The surface covered by this binder was a short helix and the glycine-rich loop leading into it, on a PTS system fructose IIA component family protein from Bacilli. The helix offered exposed hydrophobic side chains mixed with polar ones, while the loop offered mostly bare backbone.

Target sequence: MIGMILCGHGNFASGMYSAIKLIAGEQEDFATVDFSAGMSSEELKEQLLVQIAKTENGNGVVIFTDIPGGTPFNQAVLLSTENESVKIVSGTNLPLLLESSFKRDLSLTEFVSQALKSGAEGLKTFKIKETEPIREDSFGI

Starting design, a 66-residue minibinder: SNSYLSEDVAEELIQYLAEQIIQNNNGYPEEIEELAEKAKKKLKSGDKDVAEVLKEFFEELDKYAV

The predicted pose of the binder on its target:
């Protein structure tokens, strides 16, 4: 199954995993790396390399980051240029991660495509339509 | 040590990363564009391999990323 690594600013990774663990239980081949205050990009890359080695099992690994163009994203992209089994998803939300955790038997390409779709579909609002009139058809006929 | 990326793909990656960092409301768009152009010129000249050019580019970008 595809390895999963969460990496983001502060407690993004550990915070998201706490929710995944609550909803779906402990995850196999799944790691978190928090980009904490005072951590260098080199330290972050070293931690990502350790977790890639621990979670990679011949099926690829995906690094999920909080925002595009941030240090977690940039280091993940750099690592992906050095290892074609590493892919990146950014702009990560909980619906994305949760759906992805149930789909880890897909091909790496399909897994990334489905993750992006799940993230977009997980953004919802609720609206009540105030301007539509109540349609009156007939009295119980 | 070596990137599996072709020179053309590496150029596209350099441009993409520069754009992503600028979009994060960065105050240094000209400096980041200059870094990207410098890296692309190094790729075209053939003086350094793709992996070395990318490593240097990411090191220079580091001071502009959040």
């Amino acid at each position: 199954m595809i390895g999963m690594i969460l990496c983001g600013h502060g407690n993004f990774a550990s915070g998201m995993y706490s929710a995944i663990k609550l909803i779906a239980g402990e995850q196999e081949d799944f790691a978190t790396v928090d980009f904490s205050a005072g951590m260098s990009s080199e330290e972050l890359k070293e931690q990502l390399l350790v977790q890639i080695a621990k979670t990679e099992n011949g099926n690829g690994v995906v690094i999920f980051t909080d925002i595009p163009g941030g240090t977690p994203f940039n280091q993940a992209v750099l690592l992906s240029t050095e290892n074609e089994s590493v892919k990146i998803v950014s702009g990560t939300n909980l619906p994305l991660l949760l759906e992805s955790s149930f789909k880890r038997d897909l091909s790496l390409t399909e897994f990334v495509s489905q993750a992006l779709k799940s993230g977009a579909e997980g953004l919802k609002t609720f609206k009540i339509k105030e301007t539509e009139p109540i349609r009156e058809d007939s009295f119980g006929i | 040590s070596n990137s599996y990326l072709s020179e053309d793909v590496a150029e596209e990656l350099i441009q993409y990363l520069a754009e992503q960092i600028i979009q994060n409301n960065n105050g240094y768009p000209e400096e980041i564009e200059e870094l990207a152009e410098k890296a692309k010129k190094k790729l075209k000249s053939g003086d350094k391999d793709v992996a070395e050019v990318l490593k240097e580019f990411f090191e220079e970008l580091d001071k502009y990323a959040v």

The binder's first and third helices lay against target residues Pro68 to Leu78. Its N-terminal loop reached Ser80, Thr81 and Glu84, and its last residue hydrogen-bonded to His9 and Thr71. All structures and changes in binding described here were computed, and none was checked by experiment. Each step mutated the best binder so far, the incumbent, and was compared with it.

## Step 1: Positions 9 and 20

Val9Gln and Gln20Glu together were predicted to stabilize the complex. Position 9 had no lasting contact with the target in either form. Gln20 had rested on target Pro68, whereas the glutamate only brushed Pro68 and Gly69, and binder Tyr16 left target Phe73. These thinner contacts did not explain the gain, but the pair became the incumbent.

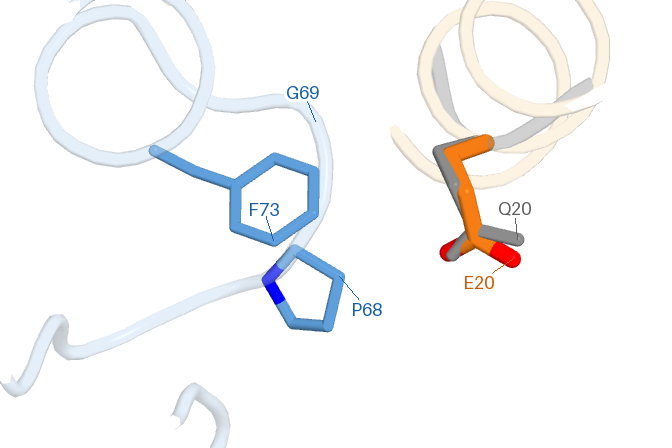
Gln20Glu beside target Pro68, Gly69 and Phe73, with the old side chain gray, the new one orange and target residues blue. Dashes in these pictures mark polar contacts in a single prediction; the text follows the consensus of the predictions, so the two can differ.

## Step 2: Positions 24 and 54

With Asn24Tyr and Leu54Val, predicted affinity decreased. Asn24 had hydrogen-bonded to the backbone of target Pro68, and the tyrosine merely lay against that residue. The shorter Val54 gave up packing on target Thr81 and only grazed Leu78. Either loss could have mattered, and neither mutation was kept.

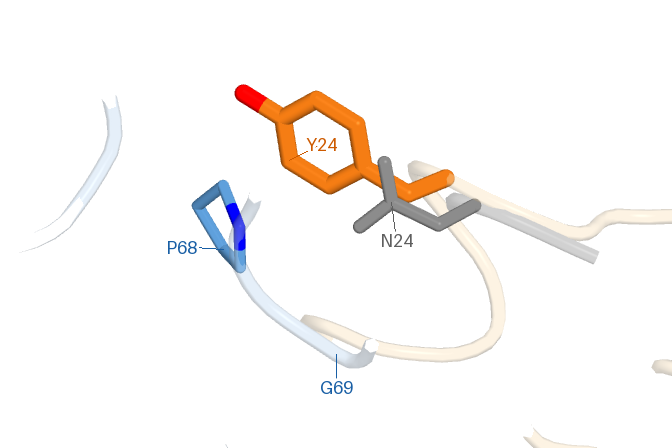
Asn24Tyr with target Pro68 and Gly69.

## Step 3: Position 58

Phe58Val increased predicted affinity and was carried forward. In the binder's third helix, valine still met target Asn74 and Leu78 but no longer reached Val77. Meanwhile, binder Tyr16 returned to target Phe73, and binder Asp62 gained packing on target Thr71 and a hydrogen bond to Asn74. Removing the bulky ring may have let its neighbors settle closer.

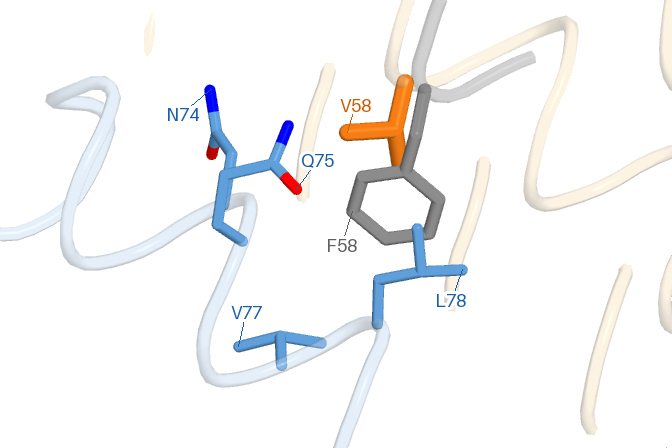
Phe58Val with target Asn74, Gln75, Val77 and Leu78.

## Step 4: Positions 4 and 5

Tyr4Glu with Leu5Arg was predicted to destabilize the complex greatly. Tyr4 had hydrogen-bonded to the backbone of target Ser80 and Thr81 and lain against Thr81 and Glu84, while Leu5 also covered Thr81. Neither charged replacement held any contact, and binder Ser3 lost its bond to Thr81. The N-terminal loop had apparently let go, and the incumbent stood.

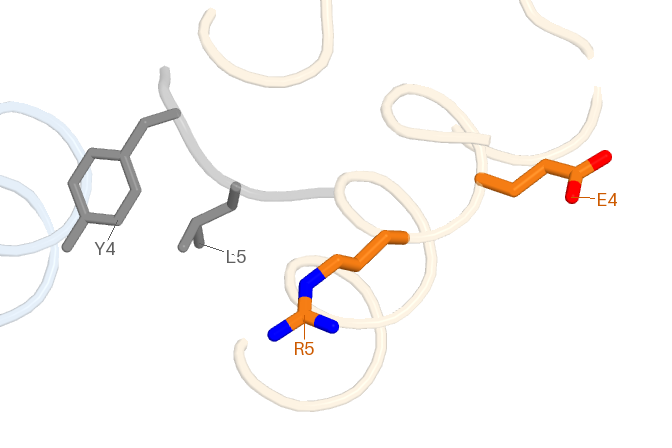
Tyr4Glu and Leu5Arg, with the old binder overlaid on the new pose and no target residue near enough to draw.

## Step 5: Position 45

Ser45Ala left predicted affinity essentially unchanged. This position in the binder's second helix engaged the target neither before nor after, so the hydroxyl had no interface role to lose. Serine stayed.

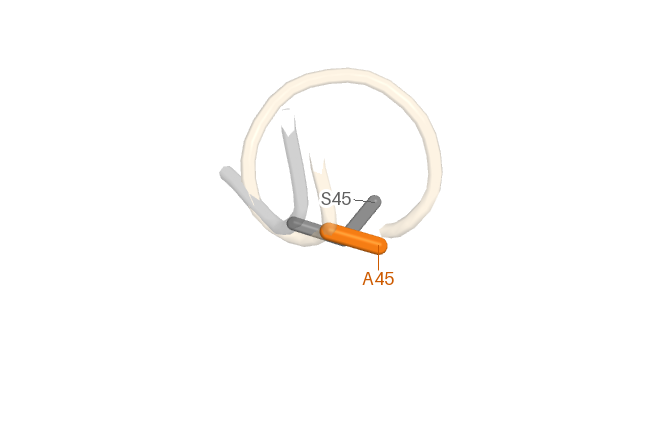
Ser45Ala, with no target residue close enough to show.

## Step 6: Position 6

Ser6Asn made no appreciable difference to predicted affinity. Although it directly followed the loop residues lying on the target, neither small polar side chain formed a persistent contact. The mutation was set aside.

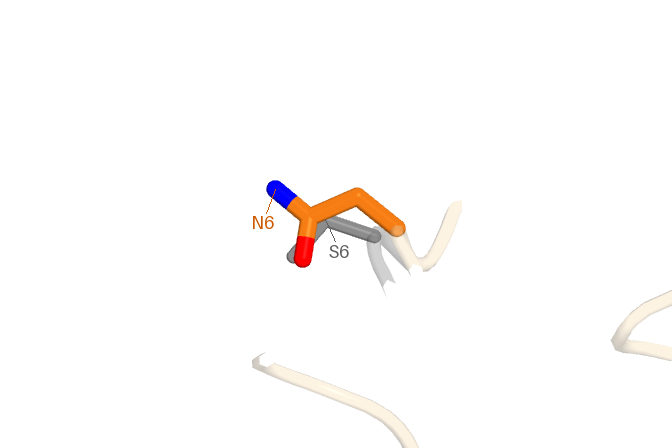
Ser6Asn, with no target residue within drawing range.

## Step 7: Positions 23 and 62

Predicted affinity was higher with Gln23Lys and Asp62Asn, which formed the new incumbent. Position 23 remained free of steady target contacts. Asn62 did what the aspartate had done, sitting on target Thr71 and hydrogen-bonding to Asn74 and Gln75. Binder Lys55 also came near target Lys45, a potentially repulsive pairing. A neutral amide may be easier to bury than a carboxylate, but both mutations made the binder more positive, and their effects could not be separated.

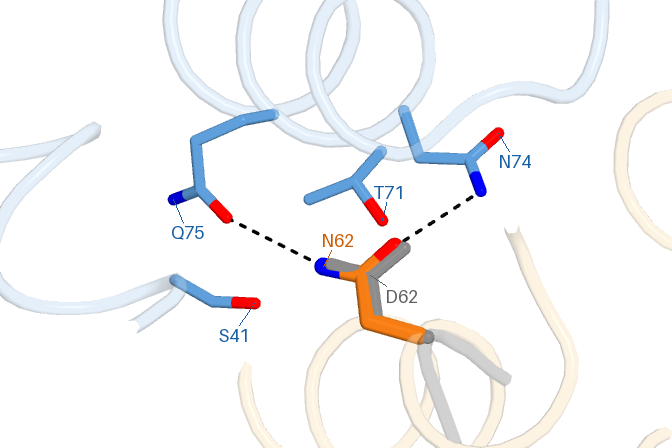
Asp62Asn with target Ser41, Thr71, Asn74 and Gln75.

## Step 8: Positions 4 and 13

Tyr4Arg and Leu13Lys sharply decreased predicted affinity. The arginine kept none of tyrosine's contacts, and binder Ser3 and Leu5 both came away from target Thr81. Lys13 leaned on Thr81, abandoning the hydrophobic Val77 that leucine had covered. A little new packing elsewhere did not compensate, and the pair was dropped. The loop had now detached with either charge at position 4, though always alongside a second mutation.

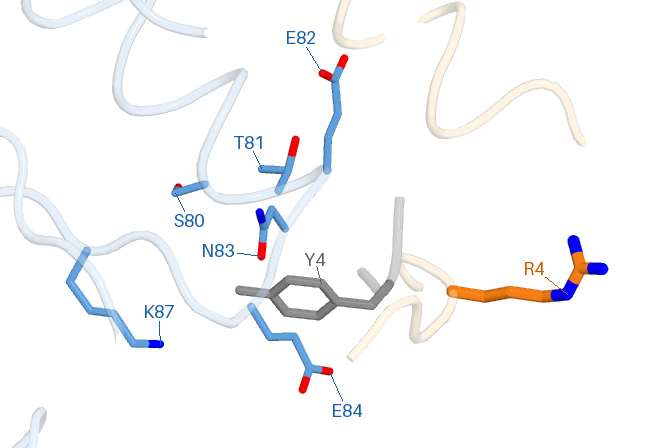
Tyr4Arg with target Ser80 through Glu84 and Lys87.

## Step 9: Position 2

With Asn2His, predicted affinity stayed about the same. Both side chains only skimmed target Thr81 and Glu82, suggesting a peripheral position. The incumbent kept its asparagine.

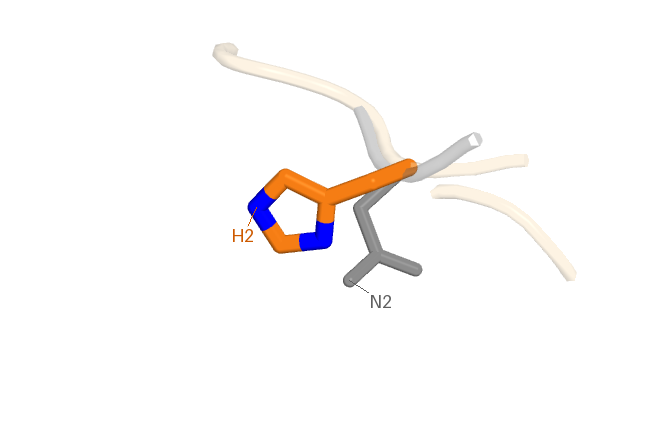
Asn2His, with no target residue near enough to appear.

## Step 10: Positions 1 and 65

Ser1Asp plus Ala65Val was predicted to destabilize the complex. Ser1 had lightly touched target Glu82, so the aspartate brought two negative charges together. Val65 sat on target Gly70 as alanine had. Repulsion was a plausible cause, although the bulkier valine could not be excluded, and both were discarded.

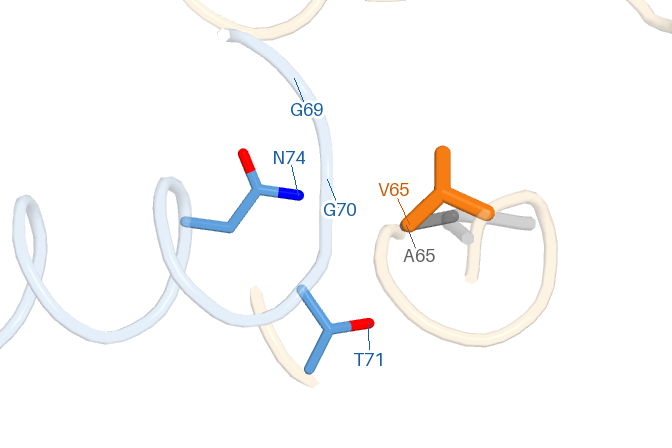
Ala65Val with target Gly69, Gly70, Thr71 and Asn74.

## Step 11: Position 62

Asn62Tyr lowered predicted affinity. The ring kept target Thr71 and reached Phe35, Ser40 and Ser41, with a hydrogen bond to the Met39 backbone. However, the bonds to target Asn74 and Gln75 vanished, and binder Ala65 left target Gly70. The compact amide's hydrogen bonds seemed worth more than the wider contact, so Asn62 remained.

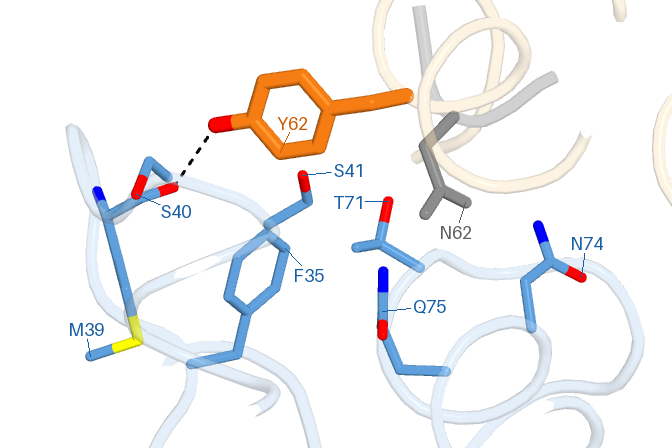
Asn62Tyr with target Phe35, Met39, Ser40, Ser41, Thr71, Asn74 and Gln75.

## Step 12: Positions 4 and 17

Predicted affinity was lower for Tyr4Ile with Leu17Phe. Isoleucine preserved the backbone bond to target Thr81 and the packing on Thr81 and Glu84 but, lacking a hydroxyl, lost the bond to Ser80. Phe17 retained target Phe73 and Val77 and added Asn74. The missing bond or crowding by the new ring might have been responsible, and neither change was adopted.

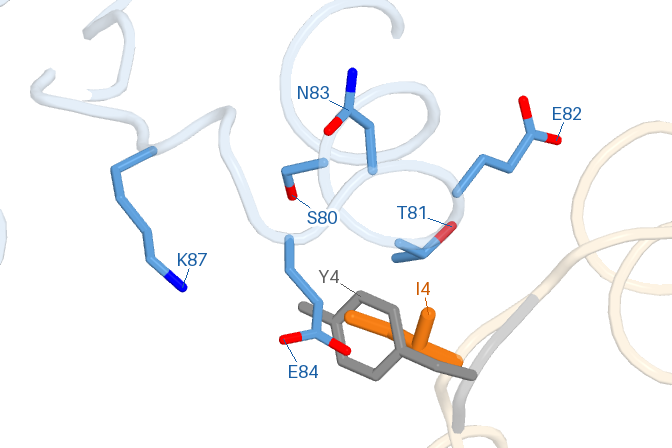
Tyr4Ile with target Ser80 through Glu84 and Lys87.

## Step 13: Positions 24 and 62

The combination of Asn24Val and Asn62Ser decreased predicted affinity. Asn24 by now only brushed the target loop, and valine settled against its Gly69. Serine, probably too short, lost target Thr71, Asn74 and Gln75 and just grazed Ser41. That echoed the loss of the same hydrogen bonds with Tyr62, although valine could have contributed. The incumbent was retained.

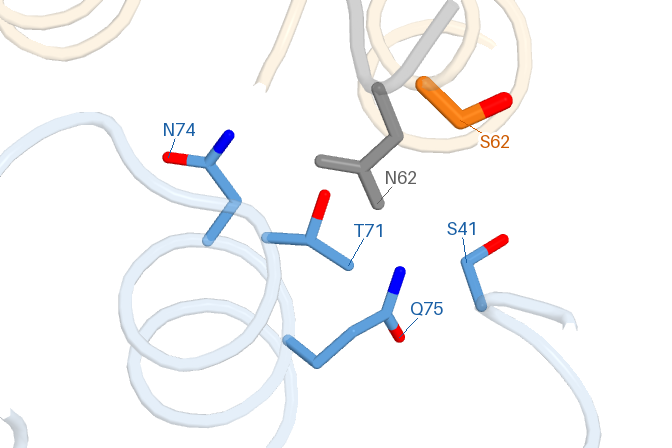
Asn62Ser with target Ser41, Thr71, Asn74 and Gln75.

## Step 14: Positions 24 and 65

Asn24Thr and Ala65Met gave much lower predicted affinity. Threonine, like asparagine, made only glancing contact with the target loop. Methionine exchanged alanine's packing on target Gly70 for faint touches on Gly69, Gly70, Thr71 and Asn74. A long side chain may fit poorly against this backbone, though the contacts hardly explained so large a drop. Both mutations were rejected.

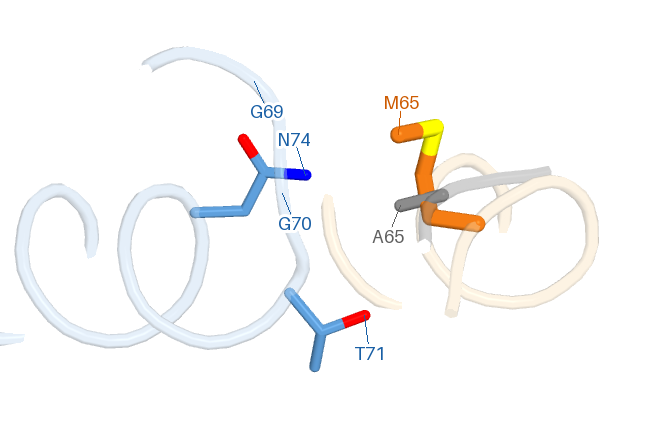
Ala65Met with target Gly69, Gly70, Thr71 and Asn74.

## Step 15: Positions 17 and 54

Leu17Ile with Leu54Tyr was predicted to destabilize the complex severely. The beta-branched Ile17 loosened leucine's hold on target Phe73 and Val77. Tyr54 spread from target Thr81 onto Val77 and Leu78, while binder Val58 lost Leu78 and binder Asn62 lost Thr71 and its bond to Asn74. The larger ring may have pried the third helix away. Both leucines stayed.

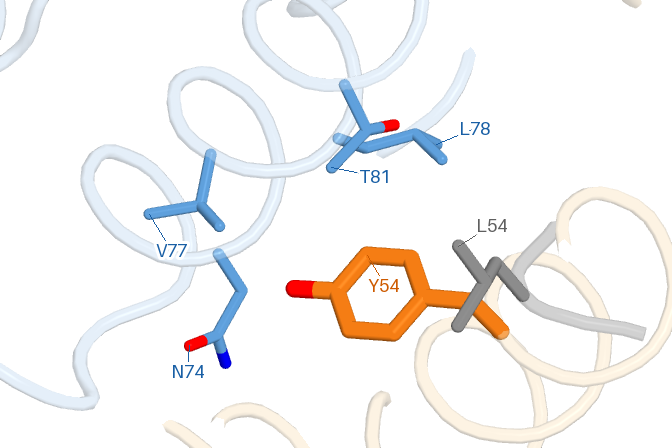
Leu54Tyr with target Asn74, Val77, Leu78 and Thr81.

## Step 16: Positions 21 and 24

Ile21Thr and Asn24Leu raised predicted affinity and were kept. Ile21 had scarcely reached target Gly69, but threonine hydrogen-bonded to both the Gly69 backbone and Asn74. Leu24 replaced asparagine's faint contacts with packing on target Ile67 and Gly69. Although binder Ala65 left target Gly70, the pair plausibly matched the site better, offering a hydroxyl to its polar groups and a hydrocarbon to Ile67.

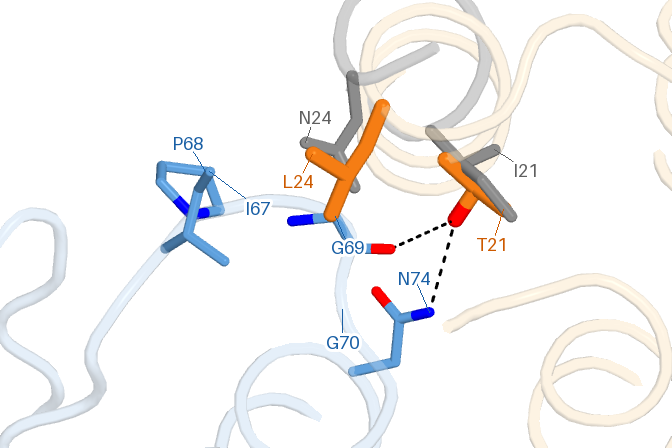
Ile21Thr and Asn24Leu with target Ile67, Pro68, Gly69, Gly70 and Asn74.

## What the target wanted

The best design overall carried Val9Gln, Gln20Glu, Ile21Thr, Gln23Lys, Asn24Leu, Phe58Val and Asp62Asn. Its predicted affinity was far higher than that of the starting design, and its interface was modelled with confidence.

Final sequence: SNSYLSEDQAEELIQYLAEETIKLNNGYPEEIEELAEKAKKKLKSGDKDVAEVLKEFVEELNKYAV

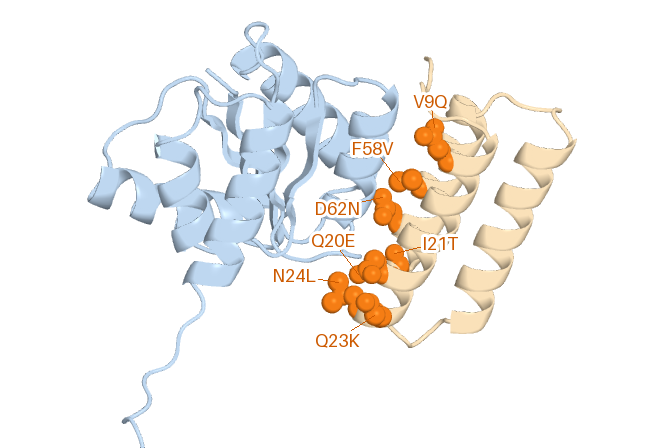
The final complex, with the target pale blue, the binder pale orange and side chains that differ from the start as orange spheres.

The predictions favored a binder holding both ends of the target helix. At one end, binder Ser3, Tyr4 and Leu5 gripped the region around target Thr81, with tyrosine supplying both a ring and a hydroxyl. At the other, a small hydroxyl-bearing residue at binder position 21 and a compact amide at 62 both bonded to target Asn74, leucine at 24 covered target Ile67, and the backbone of binder Val66 bonded to target His9 and Thr71. Between them, binder Leu13, Tyr16 and Leu17 covered target Phe73 and Val77, with leucine retained at 54 and valine preferred to phenylalanine at 58.

The predictions argued against tyrosine at binder position 62. From paired mutations, and so less certainly, they also disfavored charges at 4, 5 and 13, an acid near target Glu82, serine at 62, replacing the leucines at 17 and 54, and enlarging Ala65.